Designing a helical minibinder against a clostridial UPF0122 protein

The surface that the binder covered on its target, the UPF0122 protein E7676_05975 from Clostridia, was mostly helical, with a patch of leucines and phenylalanines flanked by charged side chains. Every structure and binding outcome described here was a computed prediction, not a measurement.

The target sequence was: MFEKNMRFVYLLDFYAELLDEHVRGVMRAYYEDDLSLAEIAEDVGISRQGVRHLIKKGEEQLDFFEARLGLAKRDEELFEICKTIRSISEHLAKSEDFSADSKELLNISEAIMKGNQDVRESN

The 66-residue starting binder was: SEEALANFFKELRKAILVSEAYKELKAEEGEDMPDQDKELLKKVKKYVPKKIARAAKARREYIRSQ

The two are predicted to dock like this:
């Protein structure tokens, strides 16, 4: 039985374009579109075992990219910093020394954190 | 809009991160760099301008949504 690790959905957000196109397609079908191995095999025209091998290759490549580039880890660290900036800005906005700058910091940190968690949205 | 601003900052953050990762990996380049890392360096070199362009597009969309 092949077990699905949802961490790879997160890594695809950073690294999908670094994968070979064939591997990228299978990885997106499996992790983003939630297709079964059988469905992907039918779509691609190969065996289910072949699909499993491509998925494993893609997972190993994503782990390698993250080990060498660390984009996902750095993004988490930046998000933590933005949480701290937001907390400080909220306290400054409540003080008698309140300023427009502390409100701007809060808005910026919220935009950064929302963008980090959300796919693009429009009003 | 707030959503367009959030998307711009998300794309900007990604462009900054990949650009810094490229600089660090490029600084490690030499005769003894493993072939796997050399291949990654080539891929990332091509990816950086694509991410910068995507961030620039997101900025234009935010400005248009004002």
């Amino acid at each position: 039985m092949f077990e699905k690790n949802m961490r790879f959905v997160y890594l695809l957000d950073f690294y999908a374009e670094l994968l070979d196109e064939h591997v990228r397609g299978v990885m997106r079908a499996y992790y983003e579109d939630d297709l079964s191995l059988a469905e992907i095999a039918e779509d691609v025209g190969i065996s289910r075992q072949g699909v499993r091998h491509l998925i494993k290759k893609g997972e190993e490549q994503l782990d390698f990219f993250e080990a060498r580039l660390g984009l996902a880890k750095r993004d988490e660290e930046l998000f933590e910093i933005c949480k701290t900036i937001r907390s400080i800005s909220e306290h400054l906005a409540k003080s008698e020394d309140f300023s427009a700058d502390s409100k701007e910091l809060l808005n910026i940190s919220e935009a950064i954190m929302k963008g980090n968690q959300d796919v693009r949205e429009s009003n | 809009s707030e959503e367009a601003l959030a998307n711009f900052f998300k794309e900007l953050r990604k462009a900054i991160l990949v650009s810094e990762a490229y600089k660090e990996l490029k600084a490690e380049e030499g005769e003894d760099m493993p072939d796997q890392d050399k291949e990654l360096l080539k891929k990332v070199k091509k990816y950086v301008p694509k991410k910068i362009a995507r961030a620039a597009k997101a900025r234009r969309e935010y400005i248009r949504s004002q």

The binder's first helix ran past target Leu71, Arg74 and Asp75 and reached the region around Ile112. Its second helix covered target Phe14, Leu18, Phe64 and Phe65, and both helices met target Arg68 and Leu69. Each mutant was made from the best binder so far, called the working design, and compared with it.

The first substitution, K10L, replaced a first-helix lysine that rested against target Gly115. Grafting it onto the starting binder left the predicted grip essentially unchanged. The leucine found no lasting partner, suggesting that the glycine contact had contributed little, and it was not kept.

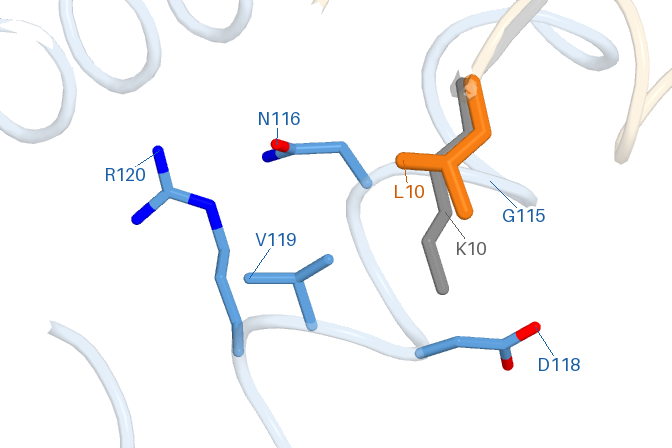
K10L is shown with the old side chain in gray, the new one in orange, and target Gly115, Asn116 and Val119 among the residues in blue. In every panel, a dashed line is a polar contact in that particular model; the text goes by what most predictions agree on, which may be fewer bonds.

F9W and Y47K were tried together. Binder Phe9, in the first helix, had touched target Ala111 and Ile112, while binder Tyr47, in the second, lay against target Glu17 and Leu18 and hydrogen-bonded to the Phe14 backbone. Carrying both substitutions, the binder was severely impaired in predicted binding. It could not be placed reliably on the target, so neither the larger ring nor the new charge could be singled out.

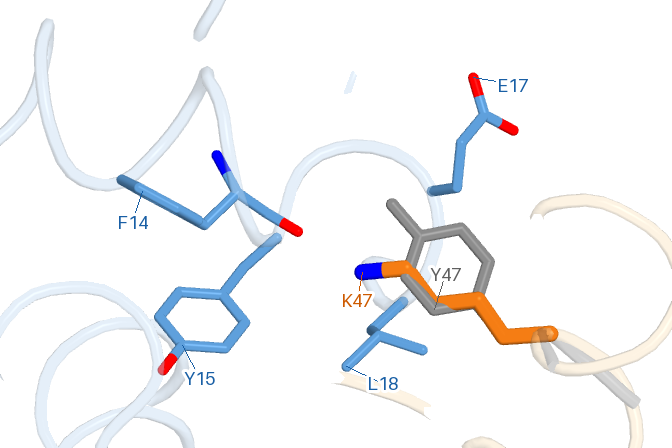
Y47K is overlaid on the earlier pose beside target Phe14, Tyr15, Glu17 and Leu18.

K51R changed a second-helix lysine that had no stable contact with the target. In the calculations, it was predicted to strengthen binding, and this mutant became the working design. The arginine had no consistent partner either, and binder Phe9 lost its contact with target Ile112, so the contacts did not explain the gain.

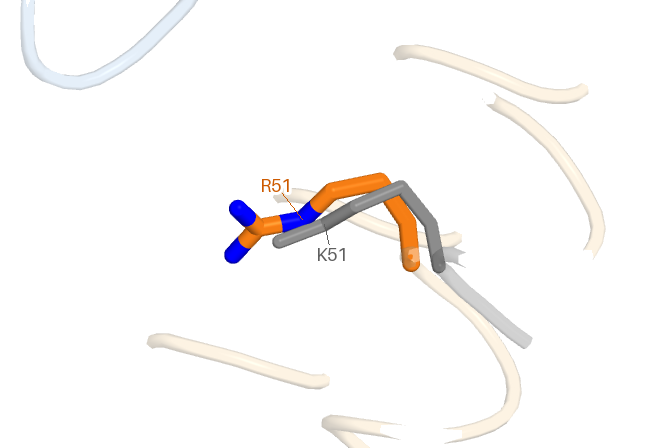
K51R is shown with no target residue near enough to draw.

K43W replaced a second-helix lysine that leaned on target Leu18 and hydrogen-bonded to its backbone. When tryptophan was introduced, the computed verdict was a large impairment, and no dependable pose emerged. A rigid indole probably could not imitate a slender, flexible chain that delivered a hydrogen bond at its tip.

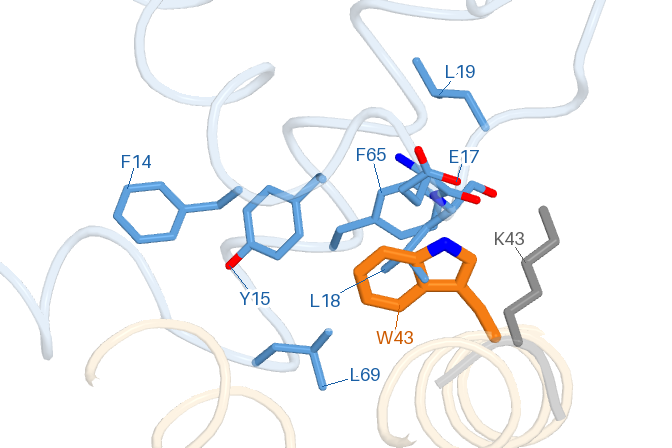
K43W is overlaid on the earlier pose near target Phe14, Leu18, Phe65 and Leu69.

Y47Q removed the binder ring that covered target Glu17 and Leu18 and bonded to the Phe14 backbone. Our calculations indicated that it strongly disfavored complex formation. Glutamine retained only the Leu18 contact, and new packing of binder Arg13 against target Asp75 did not compensate. The polar amide seemed a poor cover for this patch.

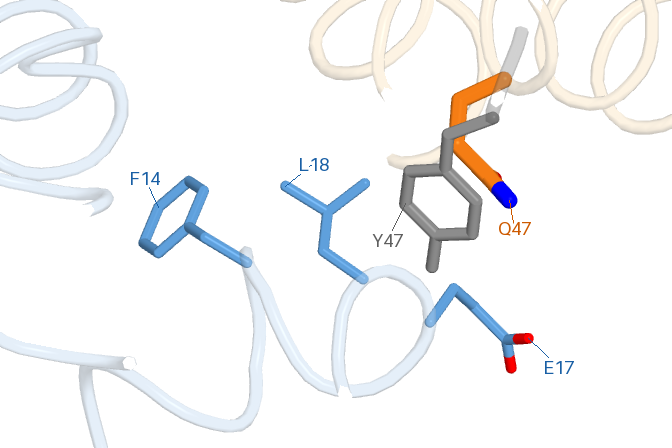
Y47Q is shown with target Phe14, Glu17 and Leu18.

Y47L put leucine in place of the same tyrosine, the partner of target Phe14, Glu17 and Leu18. Adding it to the working design left the modeled grip about the same, and tyrosine stayed. Leucine preserved the packing against Glu17 and Leu18, while binder Val44 also reached target Leu18, and binder Arg51 bonded to the target's Phe14 backbone and paired with Glu17. The contrast with glutamine suggested that hydrophobic coverage mattered more than aromaticity.

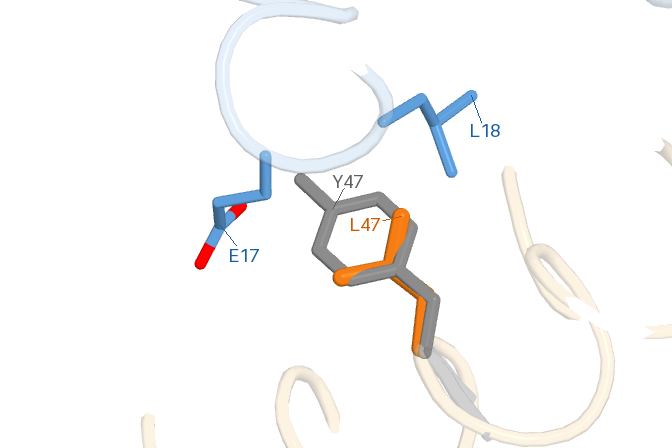
Y47L is shown with target Glu17 and Leu18, with the old binder overlaid on the new pose.

A21M and V44Y enlarged two small binder residues, one on each helix, that both touched target Leu69. With this pair, the binder was far poorer in predicted binding, and its placement was uncertain. Crowding around Leu69 was a plausible cause, though either substitution could have been responsible.

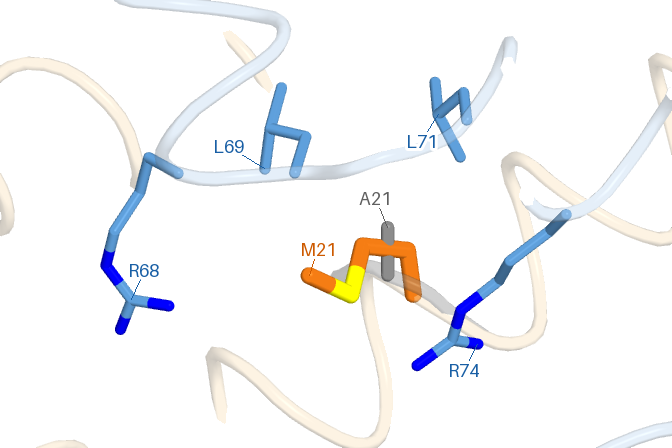
A21M is shown with target Arg68, Leu69, Leu71 and Arg74.

K43Y exchanged the binder lysine that packed against target Leu18 and bonded to its backbone. It was predicted to weaken binding greatly, and gave no trustworthy pose. Tyrosine thus behaved like tryptophan, supporting the inference that this site accommodated bulky rings poorly.

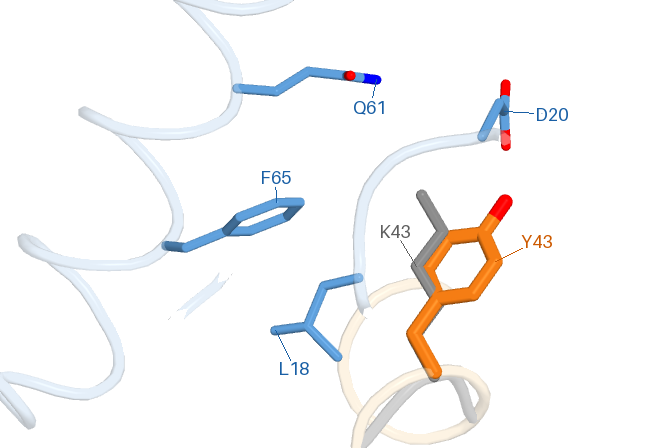
K43Y is overlaid on the earlier pose beside target Leu18, Asp20, Gln61 and Phe65.

Q36F and V44K altered the second helix, where the glutamine had touched target Phe64 and the valine target Leu69. Once both were introduced, the prediction was for much weaker binding, with no reliable structure of the complex. Burying a lysine's charge against leucine would probably have been costly, but the phenylalanine's effect could not be separated.

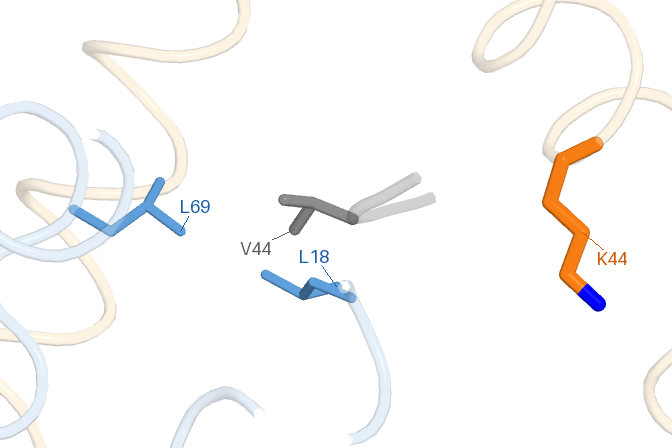
V44K is overlaid on the earlier pose beside target Leu18 and Leu69.

K50Q and R54L removed two positive charges from the second helix. The lysine had only grazed target Glu17, whereas the arginine lay against it and formed a salt bridge. Calculations indicated that the pair was roughly neutral toward complex formation, and it was not adopted. Glutamine still grazed Glu17 and leucine made no lasting contact, so this bridge appeared dispensable.

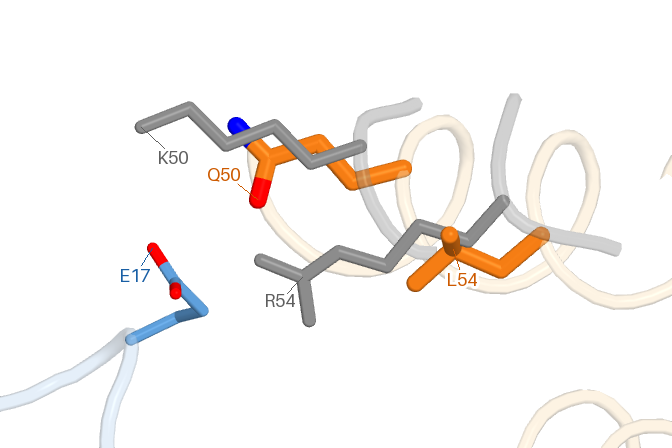
R54L and K50Q are shown with target Glu17.

E28L and K43E replaced a first-helix glutamate paired with target Arg68 and the lysine bonded to the backbone of target Leu18. Grafting them onto the working design sharply loosened its predicted grip. The salt bridge and hydrogen bond vanished, the new glutamate merely brushed Leu18, and binder Asp37 stopped packing against target Arg68. A negative charge near target Asp20 may have added repulsion, although the damage could not be divided between the substitutions.

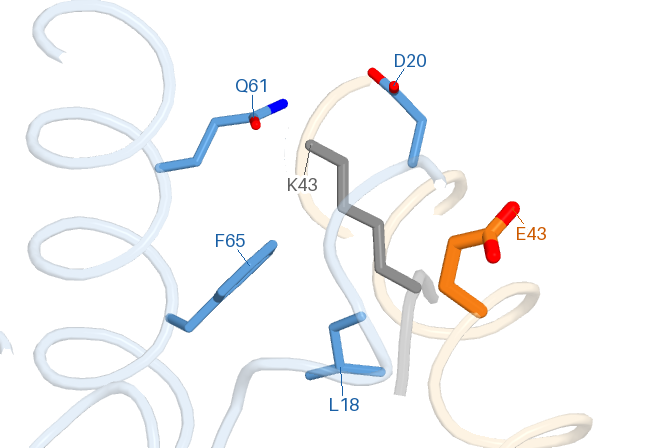
K43E is shown with target Leu18, Asp20, Gln61 and Phe65.

L17F and G30S changed a first-helix leucine lying against target Arg74 and Asp75 and a loop glycine with no regular target partner. Carrying both, the binder was improved in predicted binding and became the working design. Phenylalanine kept the old contacts and also reached target Leu78, while serine stayed out of the interface. The broader hydrophobic surface of the ring was the likelier explanation, but neither substitution was tested alone.

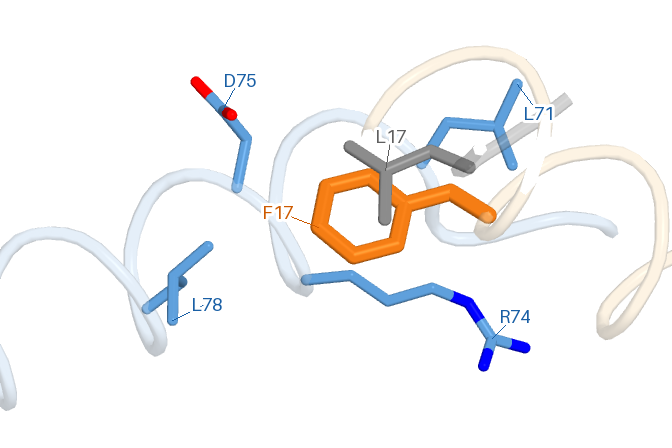
L17F is shown with target Leu71, Arg74, Asp75 and Leu78.

L25K and E28N both fell in the first helix, where the leucine had lightly touched target Arg68 and Leu69 and the glutamate had paired with Arg68. Together they were predicted to weaken binding markedly. The lysine hydrogen-bonded to the Arg68 backbone, but asparagine held no partner and the binder shifted. Binder Lys14 lost its bond to the backbone of target Asp13, and binder Glu24 its bridge to target Arg74. Both mutants lacking Glu28 had now fared badly, hinting that its charge anchored the helix, although each carried another substitution.

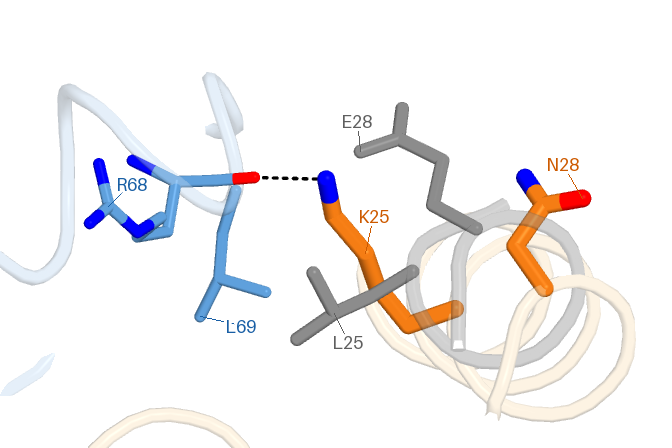
L25K and E28N are shown with target Arg68 and Leu69.

L12E placed an acid at a first-helix position that had made no persistent target contact. With glutamate introduced, the computed verdict was improved binding, and the substitution joined the working design. The new side chain formed a salt bridge with target Arg120, probably extending the interface to a charge that leucine could not use.

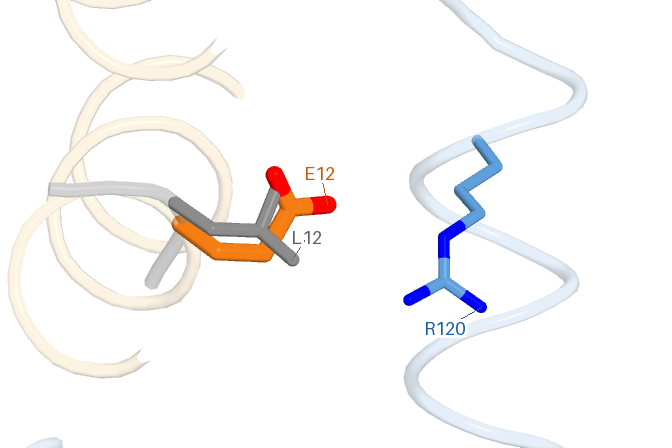
L12E is shown with target Arg120.

A15E added an acid one turn farther along, replacing an alanine that also lacked a regular partner. Our calculations indicated little effect on complex formation, and alanine was retained. This glutamate engaged nothing consistently, suggesting that extra negative charge was of little use without a partner.

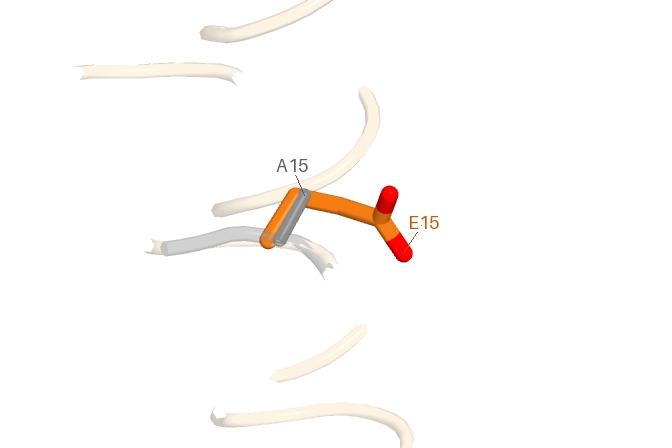
A15E is shown with the old binder overlaid on the new pose and no target residue near enough to draw.

Y47L was then tried in the updated binder, whose tyrosine still touched target Glu17 and Leu18 and bonded to the Phe14 backbone. Grafting it on made no appreciable difference to the predicted grip, and it was not kept. Leucine again covered Glu17 and Leu18. Elsewhere, binder Phe9 met target Ile108, binder Arg13 bonded to the backbone of target Ile112, and binder Val44 reached target Leu18. No replacement bond to Phe14 appeared this time, so that bond seemed inessential.

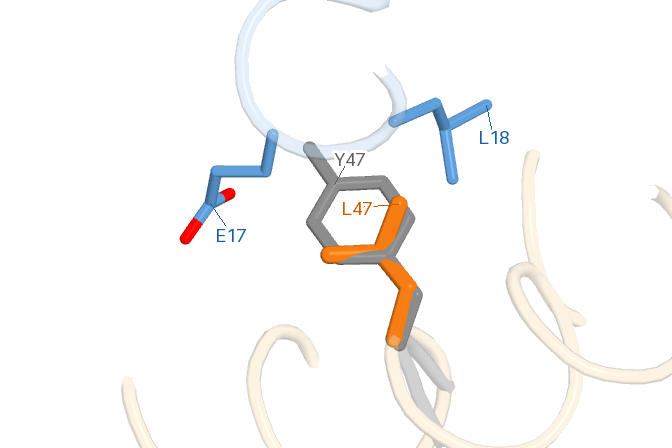
Y47L appears beside target Glu17 and Leu18, with the old binder overlaid on the new pose.

E20Q and Y47L combined the loss of a first-helix glutamate, salt-bridged to target Arg74, with that of the tyrosine on target Phe14, Glu17 and Leu18. Bearing both, the binder was about equal in predicted binding to the working design, which stood. Glutamine hydrogen-bonded to Arg74 and leucine kept the packing. Binder Val44 again reached target Leu18, and binder Arg51 engaged the target's Phe14 backbone and Glu17. These contacts may have offset what was lost.

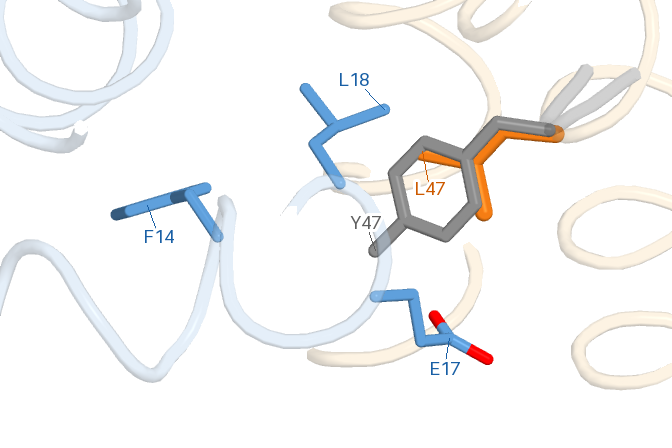
Y47L is shown with target Phe14, Glu17 and Leu18.

A15E and S19A changed two first-helix residues that had no sustained contact with the target. They were predicted to leave binding much as it was, and neither was carried forward. The new side chains were equally unengaged, which probably explained the indifference.

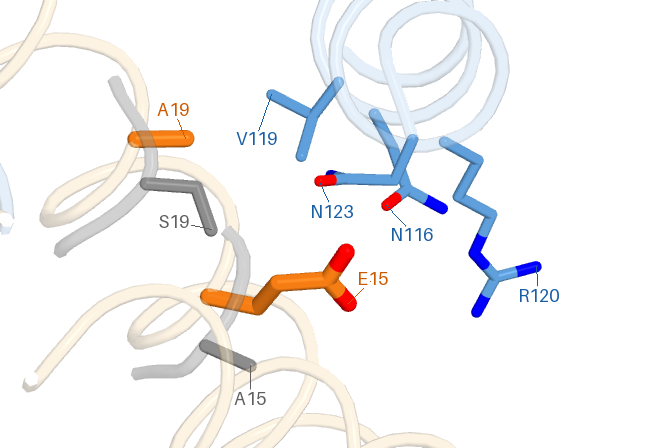
A15E and S19A are shown with target Asn116, Val119, Arg120 and Asn123.

E2D and E20Q altered two first-helix glutamates, the former without a stable partner and the latter paired with target Arg74. With both introduced, the computed verdict was essentially no change, and the working design stayed. Aspartate remained unengaged and glutamine only skimmed Arg74, suggesting that this bridge added little, perhaps because binder Glu24 paired with the same arginine.

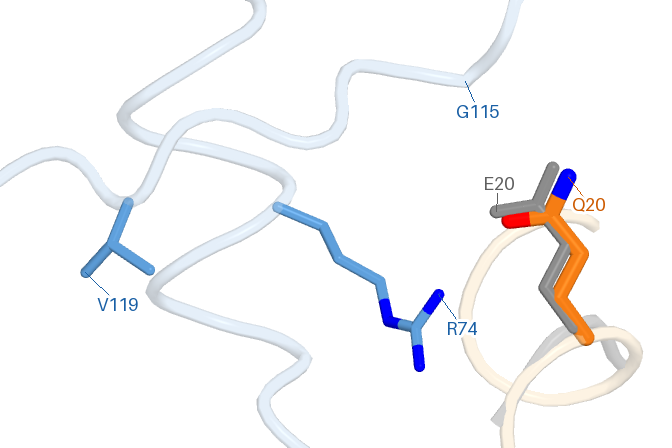
E20Q is shown with target Arg74, Gly115 and Val119.

The best design overall carried L12E, L17F, G30S and K51R. It was predicted to bind far better than the starting binder, and its interface was modeled with confidence.

Its sequence was: SEEALANFFKEERKAIFVSEAYKELKAEESEDMPDQDKELLKKVKKYVPKRIARAAKARREYIRSQ

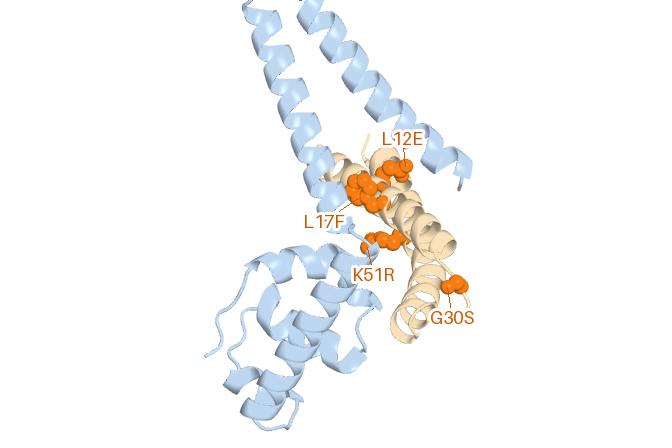
The whole final complex is shown with the target in pale blue, the binder in pale orange and the side chains that differ from the start as orange spheres.

Taken together, the predictions favored a closely fitted hydrophobic center. Binder Ala21 and Val44 met target Leu69, while binder Val18 and Leu40, never varied, covered target Leu71 and the patch around Phe64 and Phe65. Binder position 47 suited tyrosine or leucine against target Leu18, position 43 did best with lysine, and phenylalanine at position 17 probably helped by reaching target Leu78.

Around that center, the predictions favored complementary charges: binder Glu12 for target Arg120 and, less certainly, binder Glu28 for target Arg68. Binder Arg13, Lys14, Glu24 and Asp37 paired with target Asp75, Asp13, Arg74 and Arg68, respectively, but went untested, while the bridges from binder Glu20 and Arg54 appeared optional. The models argued against aromatic rings at binder position 43 and glutamine at 47. On the weaker evidence of paired substitutions, they also discouraged removing the acid at 28, reversing the charge at 43, placing lysine at 47, and pushing bulk or charge against target Leu69.